# Nanobody design against a nuclear transport factor 2 family protein

Target, from a Gammaproteobacteria bacterium: MSRTSDIAEVRSIIEKYIQGSGTGDAELLRSIFHKDAVMMGAMGDDSMEGTPEPFFKMVDDAPPLLDSGADYLAEIVDIQVFGKAAIATLSEEGFFGMGFVDSFHLLNTDGEWKITSKVFNRD

Starting nanobody, numbered sequentially along the chain: QVQLQESGGGLVQAGGSLRLSCAASGSISRLKFVGWYRQAPGKQRELVAVIDDGGTNYADSVKGRFTISRDNAKNTVYLQMDSLRPEDTAVYYCNAILSYNEMEFYWGQGTQVTVSS

Here is the predicted structure of the unmutated complex.
Amino acid sequence: MSRTSDIAEVRSIIEKYIQGSGTGDAELLRSIFHKDAVMMGAMGDDSMEGTPEPFFKMVDDAPPLLDSGADYLAEIVDIQVFGKAAIATLSEEGFFGMGFVDSFHLLNTDGEWKITSKVFNRD
Amino acid sequence: QVQLQESGGGLVQAGGSLRLSCAASGSISRLKFVGWYRQAPGKQRELVAVIDDGGTNYADSVKGRFTISRDNAKNTVYLQMDSLRPEDTAVYYCNAILSYNEMEFYWGQGTQVTVSS
Repeated sequence: MSRTSDIAEVRSIIEKYIQGSGTGDAELLRSIFHKDAVMMGAMGDDSMEGTPEPFFKMVDDAPPLLDSGADYLAEIVDIQVFGKAAIATLSEEGFFGMGFVDSFHLLNTDGEWKITSKVFNRD
Repeated sequence: QVQLQESGGGLVQAGGSLRLSCAASGSISRLKFVGWYRQAPGKQRELVAVIDDGGTNYADSVKGRFTISRDNAKNTVYLQMDSLRPEDTAVYYCNAILSYNEMEFYWGQGTQVTVSS
């Protein structure tokens, strides 16, 4: 597979993250995260530390962002591919009224890209 | 077990004001994230305002008219609604996250706000 094809595949994974977040599709989100993924981030003076499972539950329990007037917008800032590993950066606003910058690490196992970590900061 | 209770709804004439309260009770001591939503008949529930340690945010339709605030000592969040319009008529719901590691939303039962012309 070419590097251009790998960048497009990684972009597709991040676009599914955006879609799952915006439409409230926790199953889609679970499908793009590695089973052993970690999720950590700063929430002002507080933090989230652990796995993505609480995030999936929140998305499942809440009204979808795109249907709730939250004005959800997201922009992929950067994608870099290093063989079977990748990093990506996403800027989000209107995520339940909050803004975030997210850093992703991804791994390709047997031709399938999955998110292995997300580290974020609440703006 | 945590429970959220909205209060302060009612009938008010256009141009009037109401203050909604969202109070938490139970074994949890502090609200970390609180949102107010509203749902008019036949419409989707929509976000109105949020407050957390990072600040506040408002839907465009209510900016300048509604103010969200909190009293952490009472585990209570307020929504001051000024310059009310008939289109603000809805059931208003609060929700809260009490632990970012759990990310569980707790929802209130709702309080009716009716704005007459």

All structures and binding outcomes here come from computation, not experiment.

## CDR1 and the loop tips

The first candidate, p.Lys32His, is predicted to weaken binding. In CDR1, Lys32 lies against target Asp46 and forms a salt bridge with it, whereas histidine offers a hydrogen bond. Shorter and mostly uncharged, it is probably a poorer partner for the carboxylate. The starting sequence remains the working design.

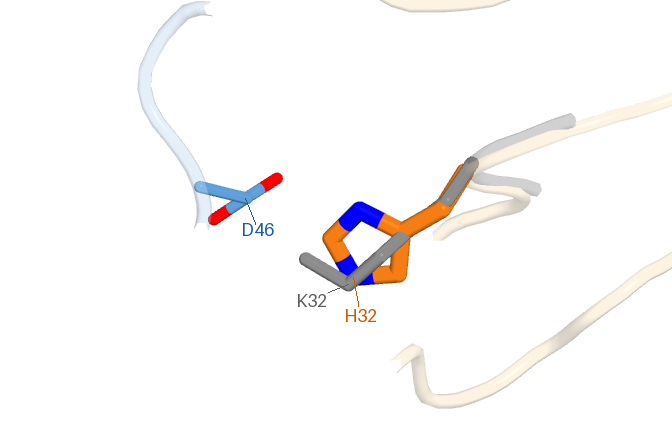
Position 32 in p.Lys32His beside target Asp46, with the old side chain gray, the new one orange and the target blue. In every panel, a dashed line is a polar contact in that particular model; the text follows the consensus of the predictions, so the two can differ.

The p.Gly55Arg/p.Asn101Phe pair is expected to compromise affinity. Gly55 in CDR2 only grazes target Arg122, while Asn101 in CDR3 hydrogen-bonds to the backbone of target Glu49. Arginine could bring like charges together, and a phenyl ring cannot replace asparagine's polar group, but with no reliable pose these remain guesses.

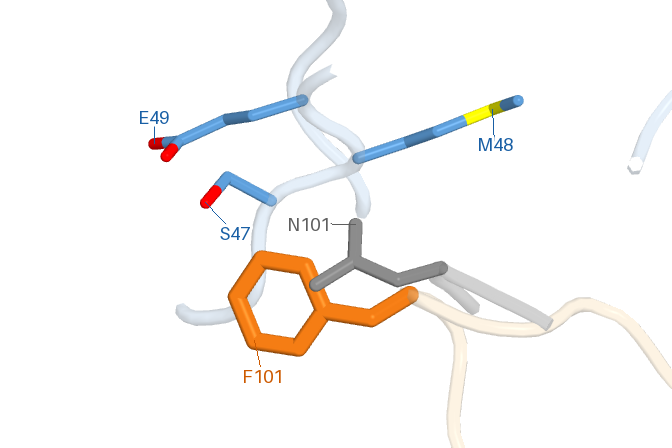
The p.Asn101Phe site with target Ser47, Met48 and Glu49.

Our model suggests that p.Lys32Asn/p.Ile97Val hinders recognition of the target. Asparagine removes the charge facing target Asp46, and valine shortens a CDR3 residue that only brushes target Met58. The pose is again uncertain, though the missing charge is a plausible cause.

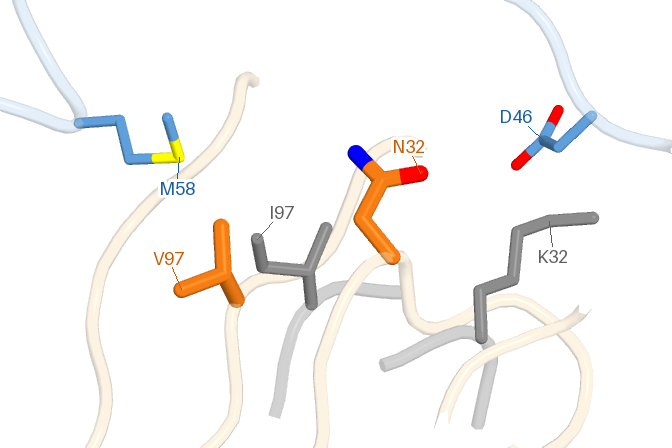
The p.Lys32Asn/p.Ile97Val sites with target Asp46 and Met58.

The change p.Arg30Ile has no clear effect on predicted binding and is not kept. Neither side chain at this CDR1 position makes lasting contact with the target, which may explain why the charge is dispensable.

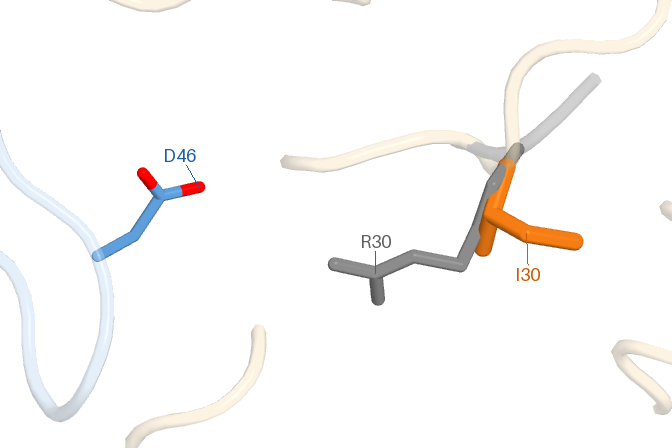
The p.Arg30Ile site, shown with target Asp46.

## CDR3 and its supporting contacts

The p.Val50Ser/p.Phe105Ile combination roughly spares predicted affinity. In CDR2, Val50 rests on target Gly97, whereas serine just reaches target Phe96. In CDR3, Phe105 covers target Met58, Ala62 and Phe96, while isoleucine meets Met58 and Asp61. Framework contacts with target Pro63 and Ser68 go, but new ones, including binder Phe33 against target Phe96, may compensate. The working design stays the same.

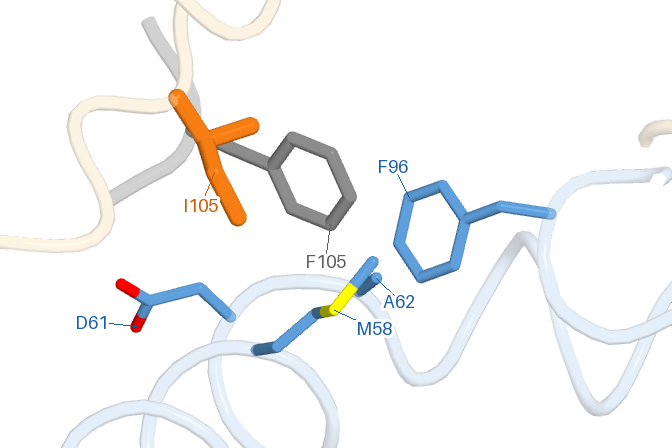
The p.Phe105Ile site with target Met58, Asp61, Ala62 and Phe96.

Our model suggests that p.Phe33Gln/p.Tyr100His severely hinders recognition. Phe33 in CDR1 sits on target Met98, and Tyr100 in CDR3 on target Met43 and Asp46. Aromatic rings suit methionine's flexible, nonpolar chain, so smaller, more polar replacements plausibly pack less well. No dependable pose emerges, and neither mutation can be singled out.

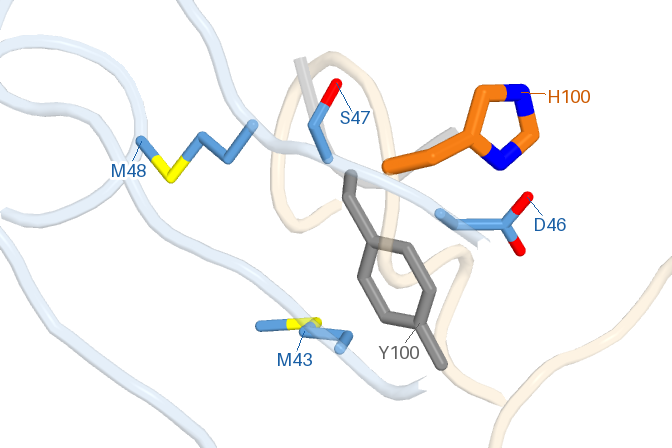
The p.Tyr100His site with target Met43, Asp46, Ser47 and Met48.

The candidate p.Arg30Thr/p.Glu102Leu weakens binding in the prediction. Position 30 stays clear of the target, and leucine loses the faint touch that Glu102 in CDR3 has with target Pro54. Such small contact changes do not explain the result.

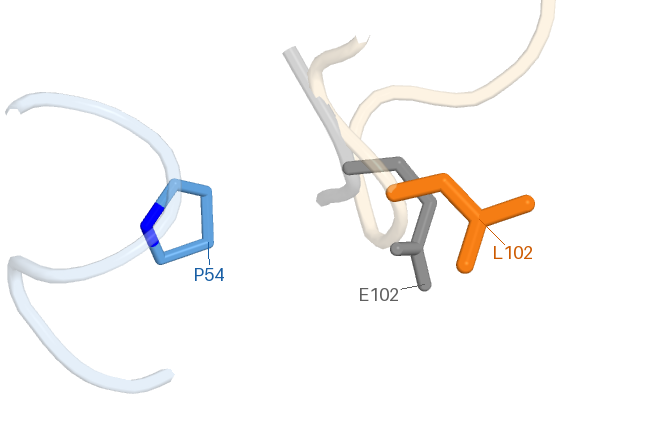
The p.Glu102Leu site with target Pro54.

The p.Gly54Gln/p.Met103Phe pair is expected to leave affinity about the same. In CDR2, glutamine settles against target Gly44 and Arg122, where glycine hardly reaches the arginine. In CDR3, phenylalanine keeps methionine's contacts with target Pro54 and Met58 and adds Met48. Both sites seem to have room, but the extra contact brings no net gain, and the starting sequence stands.

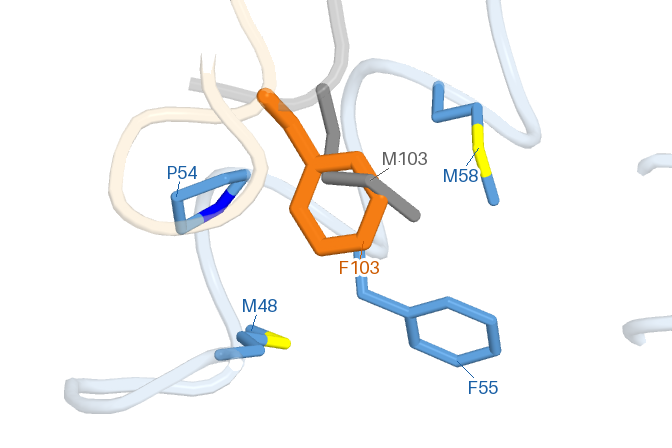
The p.Met103Phe site with target Met48, Pro54, Phe55 and Met58.

## Target Phe96, Arg122 and the helical patch

Our model suggests that p.Phe33Tyr/p.Glu102Thr enhances recognition. Tyrosine preserves the ring on target Met98 and adds a hydrogen bond to the backbone of target Phe96. Threonine, like glutamate, only skims target Pro54. Binder Lys32 loses its packing against target Asp46, while the framework gains contact with target Ala62 and Pro63. The new hydrogen bond is the likeliest benefit, though it is not tested alone. This becomes the working design.

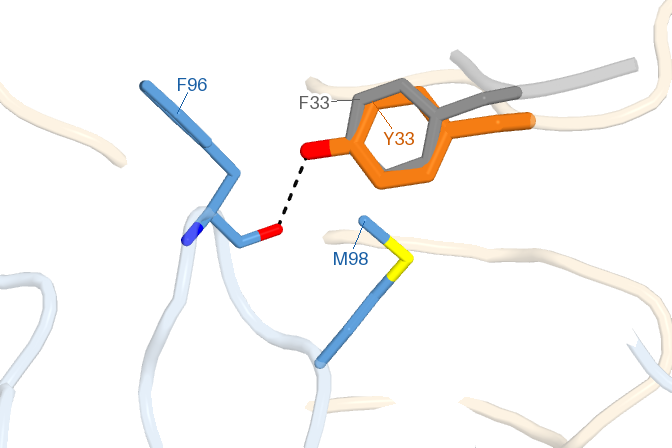
The p.Phe33Tyr site with target Phe96 and Met98.

The single change p.Gly54Val improves predicted binding and is carried forward. Valine packs against target Arg122, which glycine scarcely meets. Binder Lys32 regains its packing on target Asp46 and binder Tyr100 reaches target Met48, although some framework contacts lapse. Glutamine also reached Arg122, without a net gain in its paired candidate, so valine's compact, nonpolar shape may matter more than contact alone.

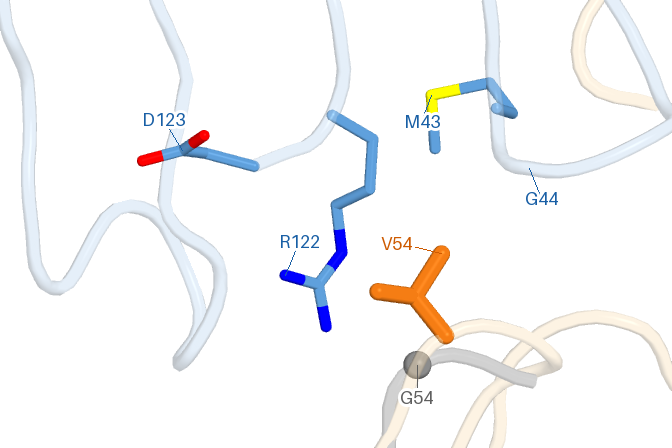
The p.Gly54Val site with target Met43, Gly44, Arg122 and Asp123.

The p.Met103Leu/p.Glu104Lys pair is expected to boost affinity, and both mutations join the working design. Leucine retains target Pro54 and Met58 and adds Met48 and Phe55, while framework Leu47 comes to rest on target Phe96. Glu104, initially salt-bridged to target Lys57, has no stable contact by now, and neither does its replacement. Branched leucine may fit this hydrophobic patch better than methionine or phenylalanine, but the charge reversal could also contribute.

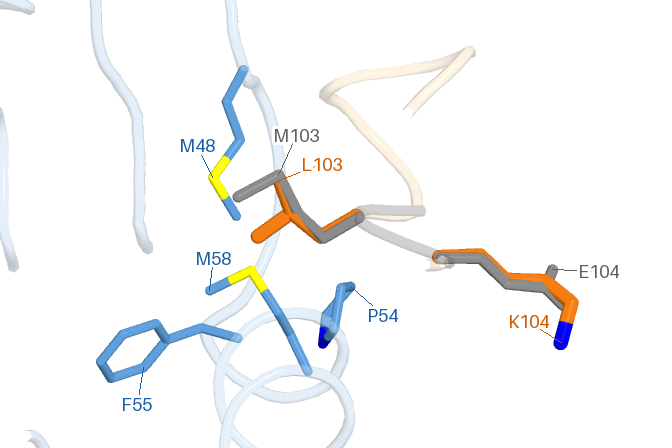
The p.Met103Leu/p.Glu104Lys sites with target Met48, Pro54, Phe55 and Met58.

## Charged pairs and CDR3 aromatics

Our model suggests that p.Asp52Glu/p.Gly55Ser greatly hinders recognition. Glutamate keeps the salt bridge from Asp52 in CDR2 to target Arg122 and also presses against that arginine and target Met98. Serine loses glycine's slight contact with Arg122. Binder Val54 comes off Arg122 and binder Leu47 off target Phe96, suggesting that the added bulk disturbs the fit.

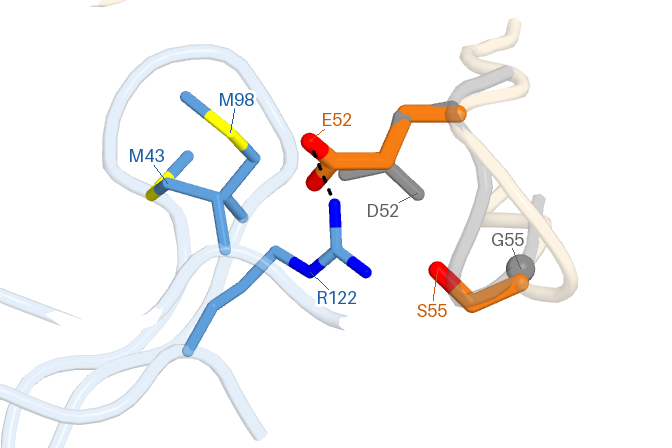
The p.Asp52Glu/p.Gly55Ser sites with target Met43, Met98 and Arg122.

The candidate p.Tyr100Ser/p.Phe105Ile sharply weakens predicted binding. Serine gives up tyrosine's packing on target Met43, Asp46 and Met48, keeping only a trace of contact with Asp46. Isoleucine holds target Met58 and Phe96 but loses Ala62. The hydrogen bonds from binder Asn57 and Asn101 to the target backbone also disappear. Since Ile105 was tolerated earlier, albeit in a different background, losing Tyr100 is the stronger suspect.

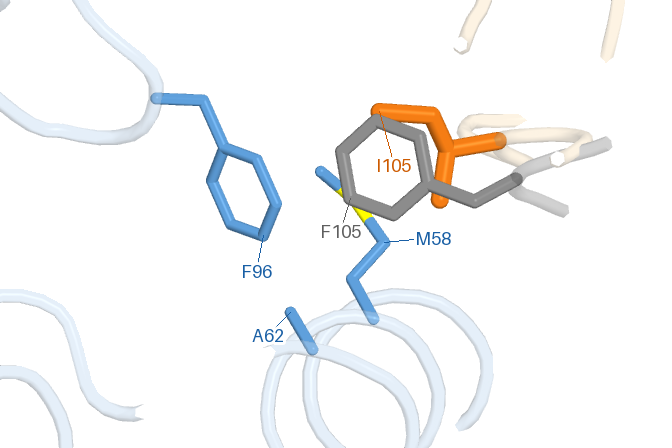
The p.Phe105Ile site with target Met58, Ala62 and Phe96.

The p.Asp52Glu mutation alone is expected to compromise affinity severely. The salt bridge to target Arg122 survives and glutamate touches target Met98, but binder Leu47 leaves target Phe96 and binder Tyr100 leaves target Met48. With the charge unchanged, the extra methylene appears to upset the spacing. The loss in the earlier pair therefore does not require Ser55.

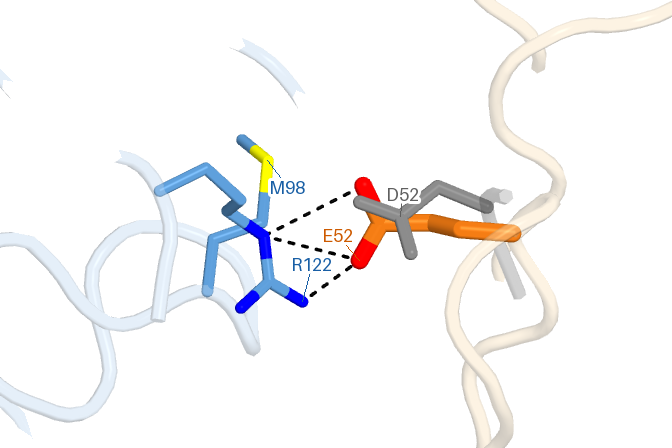
The p.Asp52Glu site with target Met98 and Arg122.

Our model suggests that p.Tyr100Asp/p.Asn101Asp hinders recognition. Asp100 abandons the tyrosine's packing and merely grazes target Ser47. Asp101 has a backbone-to-backbone hydrogen bond with target Glu49 but places a negative charge beside it. Binder Arg30 gains a salt bridge to target Asp46, which apparently cannot offset the repulsion and lost packing.

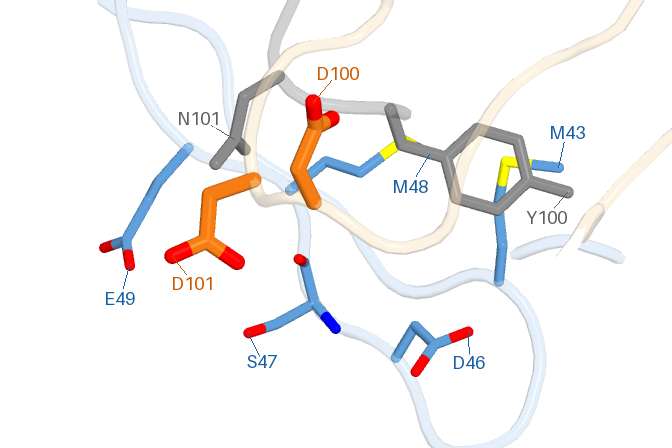
The p.Tyr100Asp/p.Asn101Asp sites with target Met43, Asp46, Ser47, Met48 and Glu49.

On its own, p.Lys32Asn is predicted to weaken binding. Asparagine hardly reaches target Asp46, so both the salt bridge and the packing there vanish, and binder Leu47 slips off target Phe96. Together with the histidine result, this points to a need for a long, positive side chain.

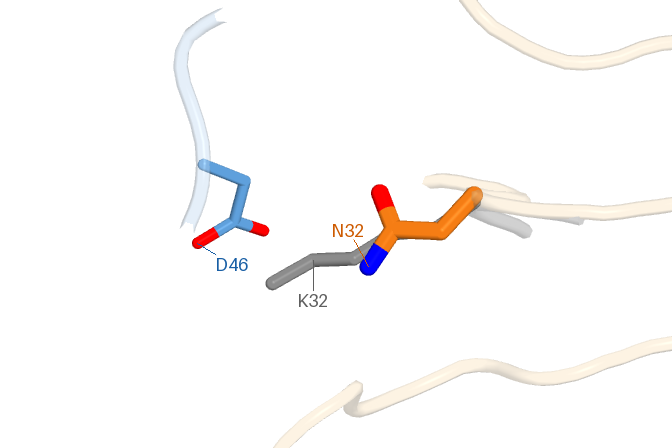
The p.Lys32Asn site with target Asp46.

## The whole interface

The best design carries p.Phe33Tyr/p.Gly54Val/p.Glu102Thr/p.Met103Leu/p.Glu104Lys. It is predicted to bind far better than the starting nanobody, and its interface is modelled with confidence.

Final sequence: QVQLQESGGGLVQAGGSLRLSCAASGSISRLKYVGWYRQAPGKQRELVAVIDDVGTNYADSVKGRFTISRDNAKNTVYLQMDSLRPEDTAVYYCNAILSYNTLKFYWGQGTQVTVSS

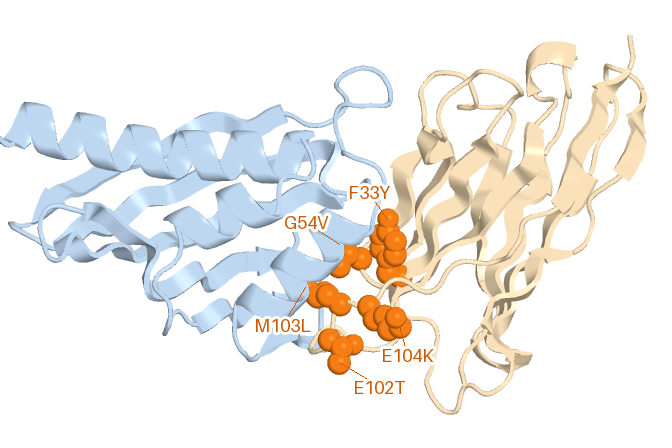
The final complex, with the target pale blue, the binder pale orange and side chains that differ from the start as orange spheres.

The predictions favor a nonpolar CDR3 surface over the target's methionine-rich face. Binder Tyr100 covers target Met43, Asp46 and Met48; Leu103 meets target Met48, Pro54, Phe55 and Met58; and Phe105 spans target Met58, Ala62 and Phe96. Framework Leu47 and Trp107 extend the packing to target Phe96 and Pro63, respectively.

Around this core, the favored binder residues are a long, positive Lys32 for target Asp46, and a short, negative Asp52 with a compact Val54 for target Arg122. Binder Tyr33 supplies a ring for target Met98 and a hydrogen bond to the Phe96 backbone. Neutral Asn57 and Asn101 bond to the backbone of target Gly97 and Glu49, respectively.

The predictions disfavor lengthening Asp52 or replacing Lys32 with a shorter, neutral residue. On the evidence of paired mutations, they also disfavor small or polar replacements for Tyr100 and an added acid beside target Glu49.